Antibody Fv design against a DUF1566 domain-containing protein

Target, a DUF1566 domain-containing protein from Gammaproteobacteria: MFTNSPSKIALHSLGGSVNNGFTQEIGTSGPAGDFFWFTRENASRLCATYGNESLAGRTNWRLATKNELKLELFNTYGNMFNARGWPVRLSYWSSTSRGPGFLNASLKNGNEGASMGEEELYASCVSVP

Starting Fv, numbered sequentially along its heavy (H:) and light (L:) chains: VH: QVQLLESGAELARPGASVKLSCKASGYTFPNDRAQWVRQRPGQGLEWIGAIRLDSGLTRYSQKFKGKATLTADTSSSTASMQLSSLASEDSAVYYCARWSELGEYWGQGTSVTVSS VL: DIQMTQSPSSLSASLGGKVTITCKANQDVKKEVAWYQHKPGKGPRLLIYYADVLDSGISSRFSGSGSGRDYSFSISNLEPEDAATYYCLQYYKGRMTFGGGTKLEIK

Computed backbone of the complex, before any changes:
């Protein structure tokens, strides 16, 4: 089970979590609204918050790996805005380390990259039974 | 397969400026970072700063603010560093590193010698 | 800027032996620590990142460990090619700092 990067409305309804700011989506790369972005550390804290709050009855939420984003989401469904209404204007953090940073993936077009931990991207948490 | 082409050795007078470059080839360009590091004679490595090639966003070591200016040209996959107001303390070997999802790649170093 | 205190500054060791180098940060760096090898006339070479992950193609004779502020790096079964200067690097929040370096001589 995967989560998208939360909107301001959605995260507020869950009681909030640490975050770093938001991007306005305007209907071209995501549904209209404000969606939070995170540093890598705060993306991991979001997933820990979901576990502590037992989101969807699950306690084992974690940040998705690069292969989970690329293979289980993008290669399976394509552009995640088109497929599931996810915000995709920014790339998504992964938990996968590479050199002095972490891998990321675009859920718009499947492109992979790497980012330093202080950069601000979208977050997807995953829970595996 | 990734190759870094660094600019050549520089000999400069005190107060001058030099511009070093680091071009990547052998790969279709993704969103990469370039980092710059120097080593003065008899001393350790010093991190100067980094630039994100696609956005031009920079970070600098506090020591090198005002000394170094990082720029990038994504169309040529080239990162550049200008060193200004050169002094003898700036005589060093300067290294470029490129970092992406493919890994981390270092140049062989560019010598800068500042003499009166 | 975050400070990295690396110890020792120099080492001398025998072939086939083992050495350990340490770095201490002045704050928690969340395992965002790398270890580099540097030989004269060559660019630095990444060995380990995220405290304990070997870079692709790097021998398992190299190892790293640590968390928080305290990090260690070891080379086992020393070979002549291991003579170099070794550096820790913290990269927490994208502002990097090298340790002072450790010059390793193989006798």
């Amino acid at each position: 089970m995967f989560t998208n990067s939360p909107s301001k409305i959605a995260l507020h309804s869950l009681g909030g979590s640490v975050n770093n700011g938001f991007t306005q989506e305007i209907g071209t790369s995501g549904p209209a609204g404000d969606f939070f972005w995170f540093t890598r550390e705060n993306a991991s804290r979001l997933c820990a918050t979901y576990g502590n709050e037992s989101l969807a009855g699950r306690t084992n939420w974690r940040l998705a790996t690069k292969n989970e984003l690329k293979l289980e989401l993008f290669n399976t469904y394509g552009n995640m805005f088109n497929a599931r209404g996810w915000p995709v204007r920014l790339s998504y953090w992964s938990s996968t380390s590479r050199g002095p940073g972490f891998l990321n993936a675009s859920l718009k077009n499947g492109n992979e990259g790497a980012s330093m931990g202080e950069e601000e991207l979208y977050a997807s948490c995953v829970s595996v039974p | 397969q990734v190759q870094l082409l660094e600019s050549g050795a520089e000999l400069a007078r005190p107060g001058a400026s030099v511009k070093l470059s680091c071009k990547a080839s052998g790969y279709t360009f993704p969103n990469d970072r370039a980092q710059w590091v120097r080593q003065r004679p008899g001393q350790g490595l010093e991190w100067i700063g980094a630039i994100r090639l696609d956005s031009g966003l920079t970070r600098y070591s506090q020591k090198f603010k005002g000394k170094a200016t990082l720029t990038a040209d994504t169309s040529s996959s080239t990162a550049s560093m200008q060193l200004s107001s050169l002094a003898s303390e700036d005589s060093a070997v300067y290294y470029c590193a490129r970092w992406s999802e493919l890994g981390e790649y270092w140049g062989q170093g560019t010598s800068v010698t500042v003499s009166s | 800027d975050i400070q990295m205190t690396q110890s020792p500054s120099s080492l001398s060791a025998s072939l086939g032996g083992k050495v350990t180098i340490t770095c201490k940060a002045n704050q928690d760096v969340k395992k965002e620590v790398a270890w580099y090898q540097h030989k004269p006339g060559k660019g630095p070479r990444l060995l380990i990142y995220y405290a304990d992950v070997l870079d692709s193609g790097i021998s398992s004779r190299f190892s790293g460990s640590g968390s928080g502020r305290d990090y260690s790096f070891s080379i086992s079964n020393l070979e002549p090619e291991d003579a170099a200067t070794y550096y820790c690097l913290q990269y927490y929040k994208g502002r990097m700092t090298f340790g002072g370096g450790t010059k390793l001589e193989i006798k």

All structures and binding outcomes here are computed, not measured.

1. H:E101Q + H:G103W alters CDR-H3. H:Glu101 lies against target Glu112 and Gly113 and hydrogen-bonds through its backbone to Arg98, which H:Gly103 grazes. The pair greatly weakens predicted binding. No reliable pose emerges, perhaps because the loop cannot accommodate tryptophan in place of glycine. The starting design remains the parent sequence.

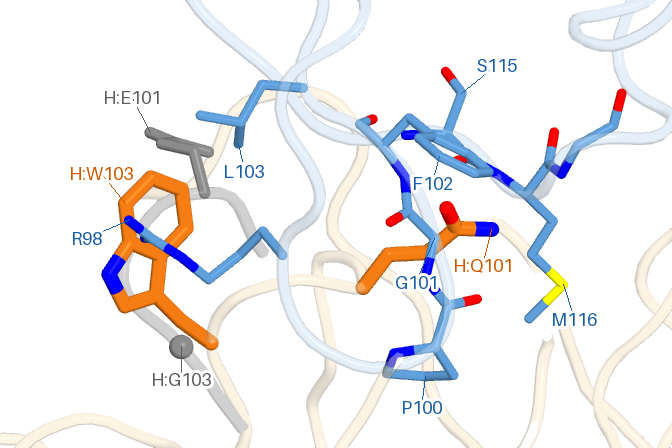
H:E101Q + H:G103W overlaid on the parent pose near target Arg98 and Pro100, with old side chains gray, new ones orange and target residues blue. Throughout, dashed lines are the polar contacts of just the one model drawn; a bond that most other predictions lack is treated as absent in the text.

2. L:Y49I + L:Y50H + L:K93I replaces two tyrosines covering target Ser97 to Gly99 and Phe102, and a lysine skimming Glu41 and Glu118. Judged against the parent sequence, it confers much diminished predicted binding. The pose becomes uncertain, possibly for want of the broad tyrosine rings.

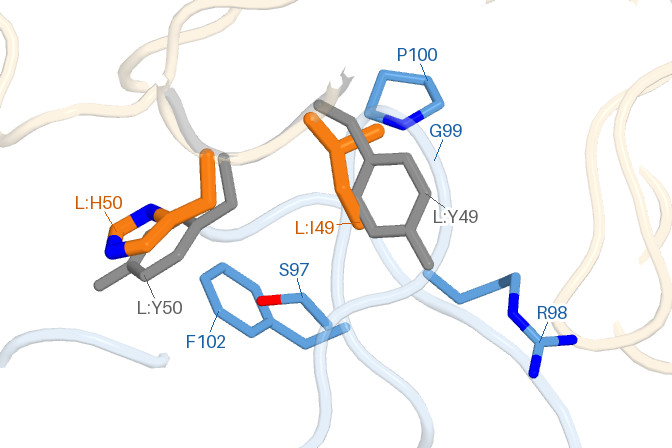
L:Y49I + L:Y50H overlaid on the parent pose beside target Ser97 and Phe102.

3. H:W99H + H:L102A + L:K30N changes a tryptophan spanning target Pro100, Gly101 and Ala114 to Met116, a leucine grazing Arg98, and a lysine paired with Glu41. The binder is expected to grip about as tightly as the parent sequence, which is retained. H:His99 hydrogen-bonds to the backbone of target Arg98 and Pro100, and the H:Ala102 backbone bonds to Arg98, perhaps offsetting the lost salt bridge and reduced packing.

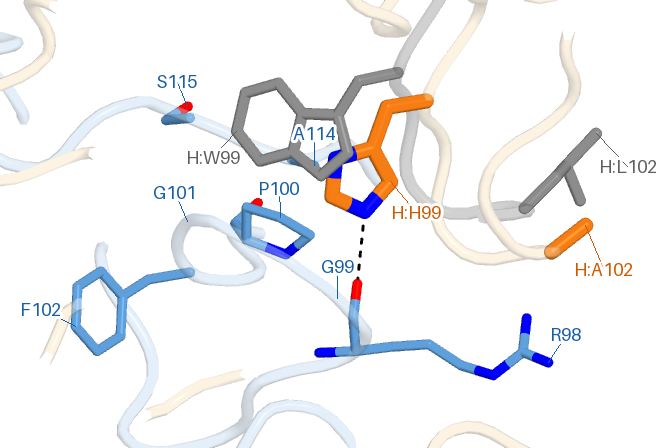
H:W99H + H:L102A beside target Arg98, Pro100 and Ala114.

4. L:K30L + L:E32F puts hydrophobic side chains where lysine pairs with target Glu41 and glutamate rests on Phe102. It sharply weakens modelled binding, leaving no dependable pose. Leucine cannot form the salt bridge, but round 3 tolerates that loss, so suspicion falls on the added bulk or hydrophobicity.

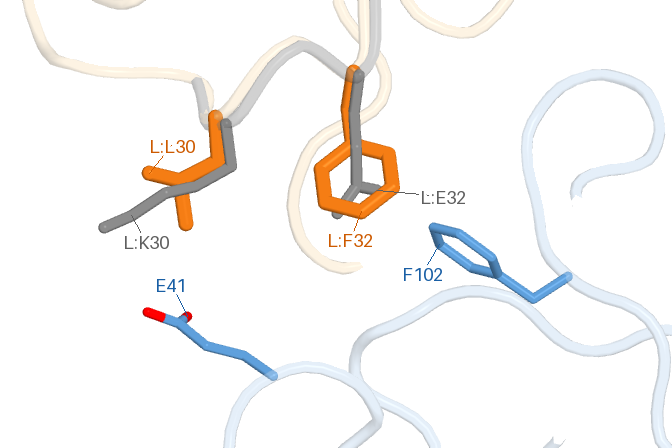
L:K30L + L:E32F overlaid on the parent pose near target Glu41 and Phe102.

5. H:L102T + L:Y49M + L:Y91T surrounds one target loop. H:Leu102 brushes its Arg98, L:Tyr49 covers Ser97 to Gly99, and L:Tyr91 rests on Pro100 while hydrogen-bonding to the Gly99 backbone. Relative to the parent sequence, predicted binding is greatly diminished. The binder cannot be placed reliably, suggesting that this loop needs aromatic support.

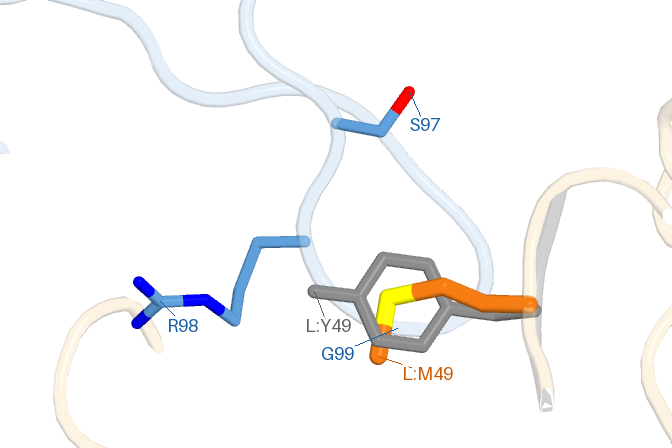
L:Y49M overlaid on the parent pose along target Ser97 to Gly99.

6. H:W99Y + L:Y91H exchanges two rings that both touch target Pro100. Once the mutations are made, the binder is predicted to grip far more loosely than the parent sequence. No convincing pose results, so simply keeping both positions aromatic appears insufficient.

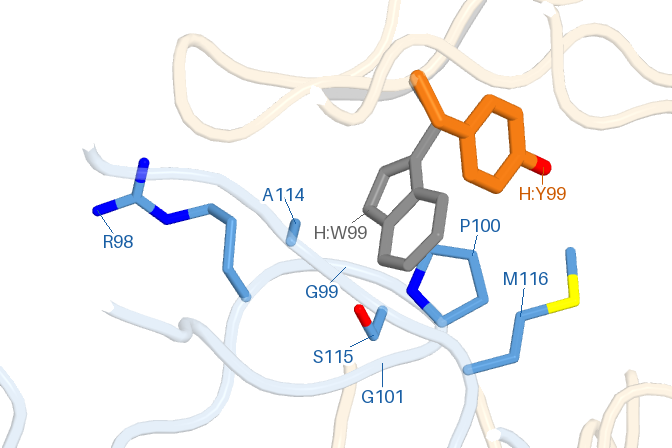
H:W99Y overlaid on the parent pose near target Pro100 and Met116.

7. H:R33K + H:W99V + H:E101N shortens three side chains. The arginine bonds to target Ala114, Ser115 and Glu119, the tryptophan covers Pro100, and the glutamate meets Glu112. The combination severely weakens computed binding. The pose is unresolved, and the shorter residues may fail to reach their partners.

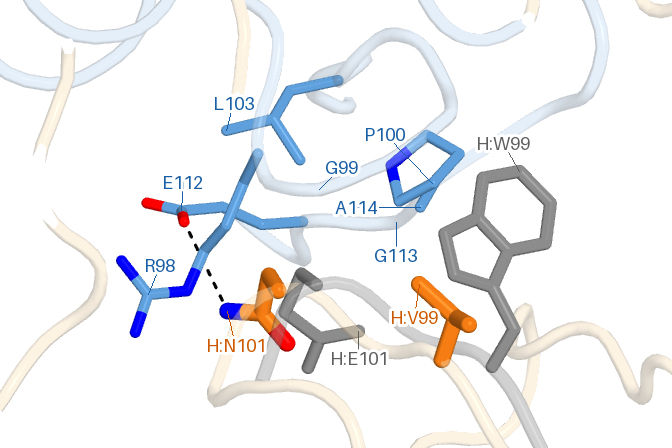
H:W99V + H:E101N near target Pro100, Glu112 and Ala114.

8. H:R52Q + H:L102V + H:E104K changes an arginine salt-bridged to target Glu119 and two residues grazing Arg98 and Pro100. Judged against the parent sequence, it confers far poorer predicted binding. The binder docks differently, with H:Gln52 hydrogen-bonding to target Glu119 and the Glu120 backbone, and H:Val102 meeting Met116. Neutral glutamine may be a poor substitute beside this acidic loop.

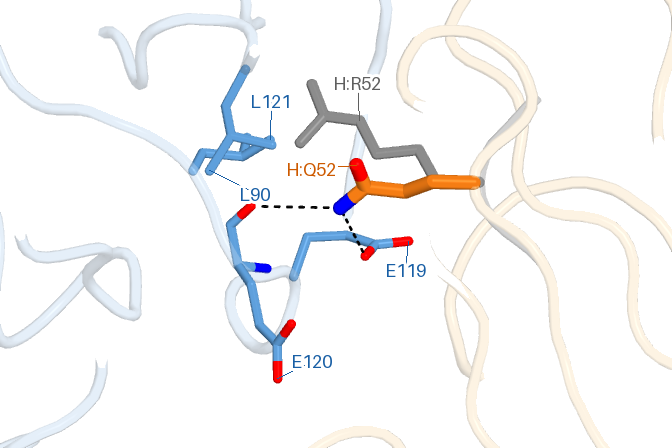
H:R52Q near target Glu119 and Glu120, with the parent overlaid on the new pose.

9. H:W99L + H:L102N replaces the tryptophan between target Pro100 and Met116 and the leucine skimming Arg98. The binder is expected to grip more tightly, and it becomes the parent sequence. H:Leu99 touches target Arg98, Pro100 and Ala114, while H:Asn102 stays peripheral. H:Arg33 and H:Arg52 gain hydrogen bonds to the target backbone, but H:Arg33 loses its Ala114 bond and its salt bridge. These mixed changes do not clearly explain the gain.

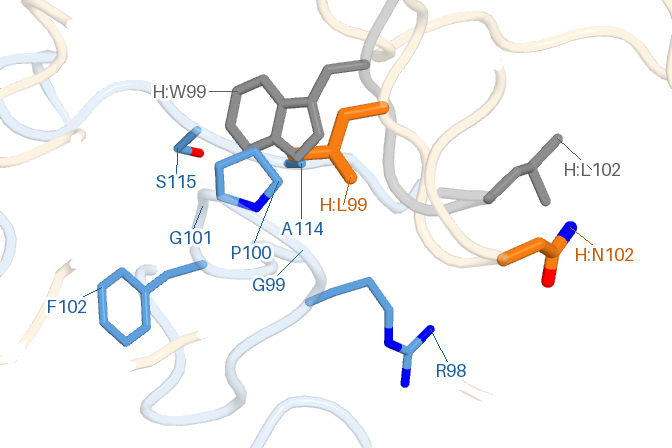
H:W99L + H:L102N beside target Arg98, Pro100 and Ala114.

10. H:P30T + H:L99Y + H:E101Y + L:K93N changes a proline with no lasting contact, the leucine on target Pro100, a glutamate beside Glu112 and a lysine touching Glu118. It strengthens predicted binding, and all four mutations carry forward. H:Tyr99 packs broadly and hydrogen-bonds to the backbone of target Arg98, Gly101 and Phe102. H:Tyr101 reaches target Leu103 and bonds to Glu112, while H:Arg33 regains its Glu119 salt bridge. Added hydrogen bonds and relief of charge repulsion probably contribute.

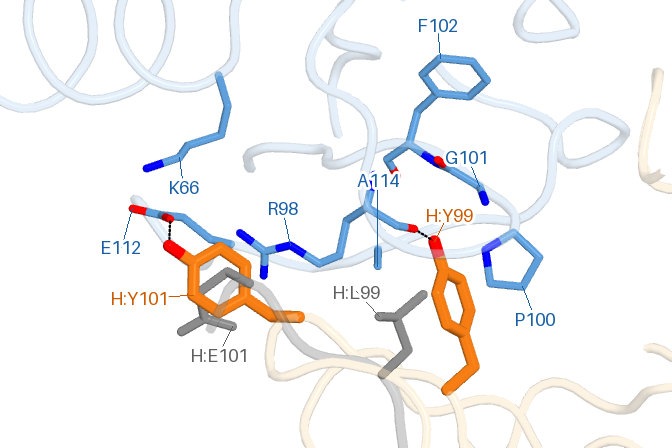
H:L99Y + H:E101Y among target Arg98, Gly101, Phe102 and Glu112.

11. H:Y99L + L:Y91H replaces the backbone-binding tyrosine and the light-chain ring on target Pro100. Against the parent sequence, it confers greatly diminished modelled binding. The pose shifts, and both new residues touch target Met116 but miss Pro100. Since leucine serves in round 9 and L:Y91H also features in round 6, the histidine is a plausible culprit.

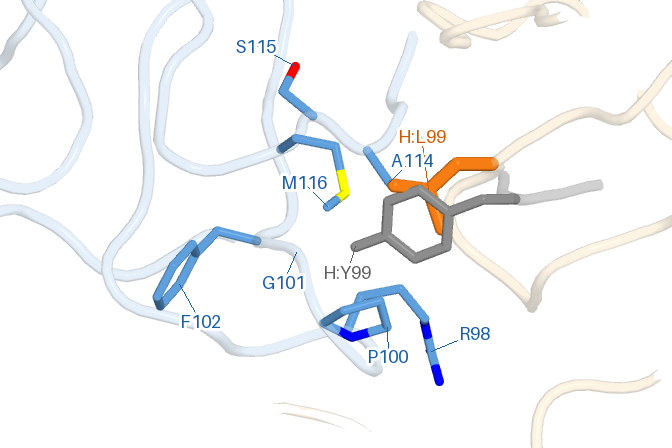
H:Y99L near target Pro100, Ala114 and Met116.

12. H:L53T + H:L57K + L:K30R changes two leucines without persistent contacts and the lysine paired with target Glu41. With these mutations, the binder is predicted to grip more tightly, and it becomes the parent sequence. H:Lys57 forms a salt bridge to target Glu120, L:Arg30 adds packing to the Glu41 bridge, and H:Thr53 stays clear. Better pairing with the acidic surface is the likely reason.

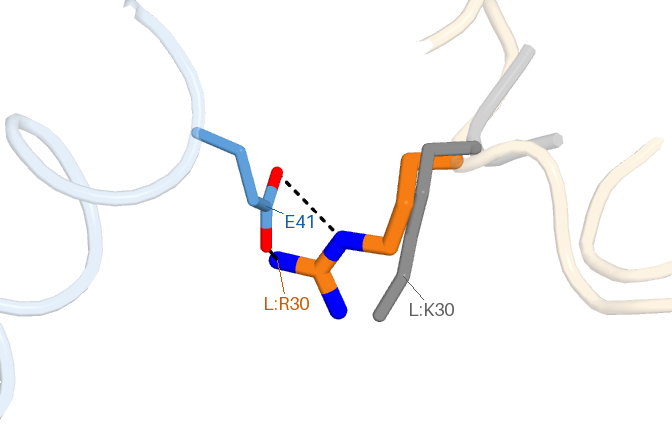
L:K30R beside target Glu41.

13. H:R52L + L:Y49V + L:Y91R replaces an arginine paired with target Glu119 and two tyrosines lining Ser97 to Pro100. It greatly weakens predicted binding. No trustworthy pose remains, plausibly because charge pairing and ring packing disappear together.

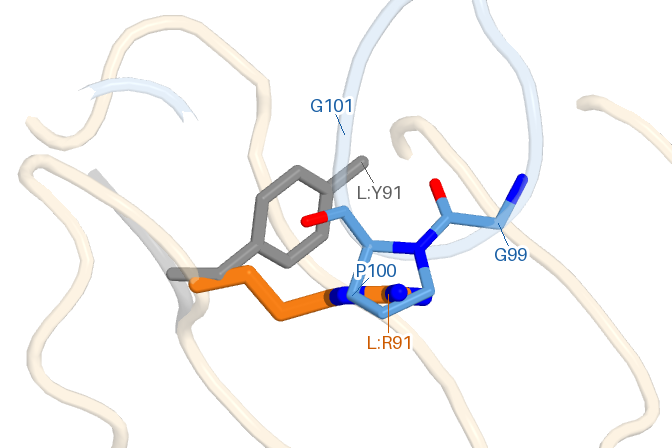
L:Y91R overlaid on the parent pose near target Gly99 to Gly101.

14. H:Y99L + H:Y101E + L:Y91H + L:Y92S removes four tyrosines whose target partners include Pro100, Glu112 and Glu41. Judged against the parent sequence, it confers much poorer computed binding. In a shifted pose, H:Leu99 retains only target Ala114 and L:Ser92 has no lasting contact. Lost hydrogen bonds and a negative charge returning beside target Glu112 probably add to the cost.

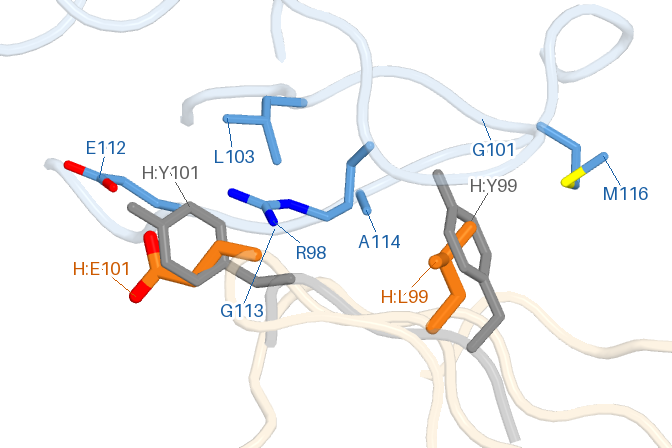
H:Y99L + H:Y101E near target Arg98, Glu112 and Ala114.

15. H:Q35M + H:E104W + L:R30N + L:E32W changes residues touching target Met116, Pro100, Glu41 and Phe102, respectively. The binder is expected to grip far more loosely than the parent sequence. Both tryptophans contact the target, but H:Met35 disengages and the Glu41 salt bridge disappears. H:Tyr99 also loses its bond to target Gly101, perhaps through crowding by H:Trp104.

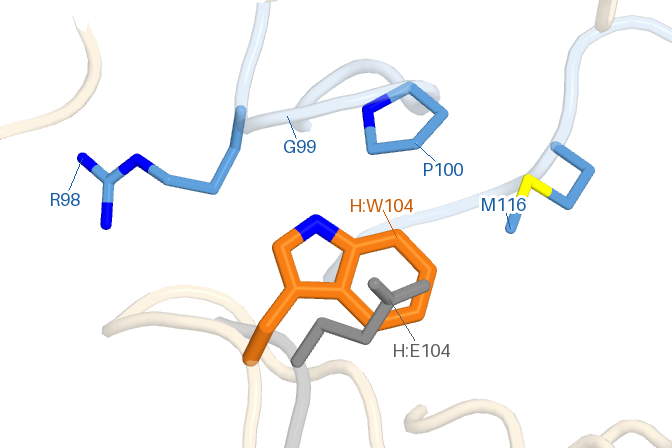
H:E104W beside target Gly99, Pro100 and Met116.

16. H:R59M + L:Y91R replaces the arginine paired with target Glu118 and the tyrosine on Pro100. It sharply weakens modelled binding. The pose moves, both new residues make only glancing contact, and H:Tyr101 loses its bond to target Glu112. The original residues may help hold the binder in register.

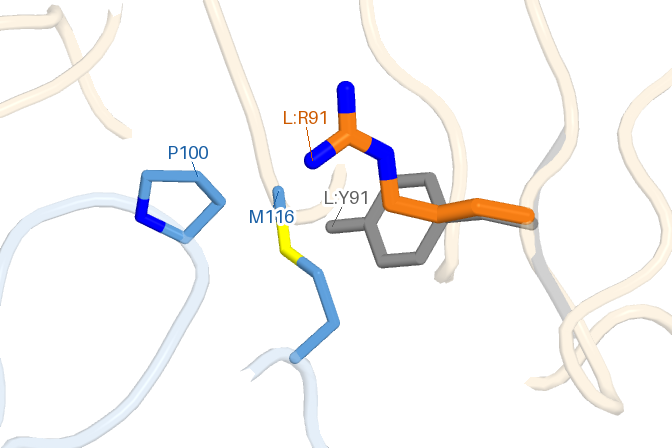
L:Y91R near target Pro100 and Met116, with the parent overlaid on the new pose.

17. H:R33K + H:S100P + L:Y50T changes an arginine meeting target Met116 and Glu119, a serine skimming Arg98 and Ala114, and a tyrosine covering Ser97 and Phe102. Compared with the parent sequence, it confers far weaker predicted binding. No reliable pose is found. Proline may distort CDR-H3, although the other two mutations could also account for the loss.

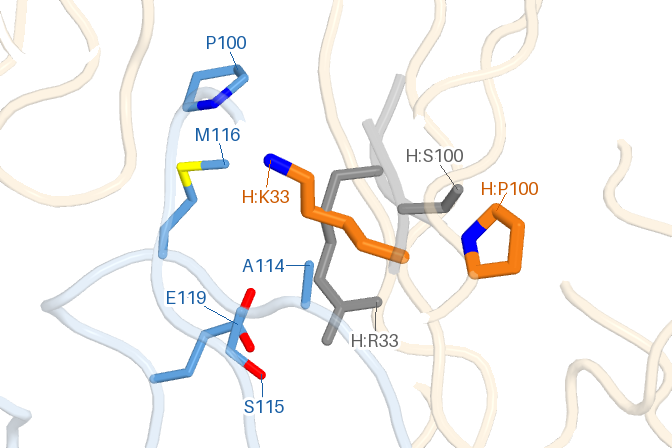
H:R33K + H:S100P near target Ala114, Met116 and Glu119.

The best design comes from round 12, combines the mutations of rounds 9, 10 and 12, and is predicted to bind far better than the start, with a confidently modelled interface: VH: QVQLLESGAELARPGASVKLSCKASGYTFTNDRAQWVRQRPGQGLEWIGAIRTDSGKTRYSQKFKGKATLTADTSSSTASMQLSSLASEDSAVYYCARYSYNGEYWGQGTSVTVSS VL: DIQMTQSPSSLSASLGGKVTITCKANQDVRKEVAWYQHKPGKGPRLLIYYADVLDSGISSRFSGSGSGRDYSFSISNLEPEDAATYYCLQYYNGRMTFGGGTKLEIK

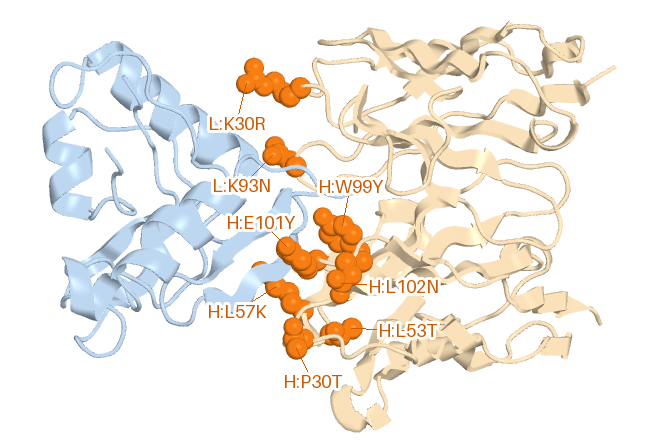
The final complex, with the target pale blue, the binder pale orange and side chains that differ from the start as orange spheres.

The predictions favor tyrosines around the target stretch from Ser97 to Phe102, where glycines leave the backbone accessible. H:Tyr99 combines ring packing with hydrogen bonds to that backbone, while L:Tyr49, L:Tyr50 and L:Tyr91 line the loop. Beside target Glu112, a neutral hydrogen-bonding ring such as H:Tyr101 appears preferable to an acid.

They also favor long, positive side chains facing the target's other interface glutamates: H:Arg33 and H:Arg52 at Glu119, H:Arg59 at Glu118, H:Lys57 at Glu120 and L:Arg30 at Glu41.

They disfavor replacing the light-chain interface tyrosines, especially L:Tyr91, giving up those heavy-chain arginines, or putting bulky rings in place of L:Glu32, H:Gly103 or H:Glu104. Every round combines mutations, so each preference for a single position remains an inference.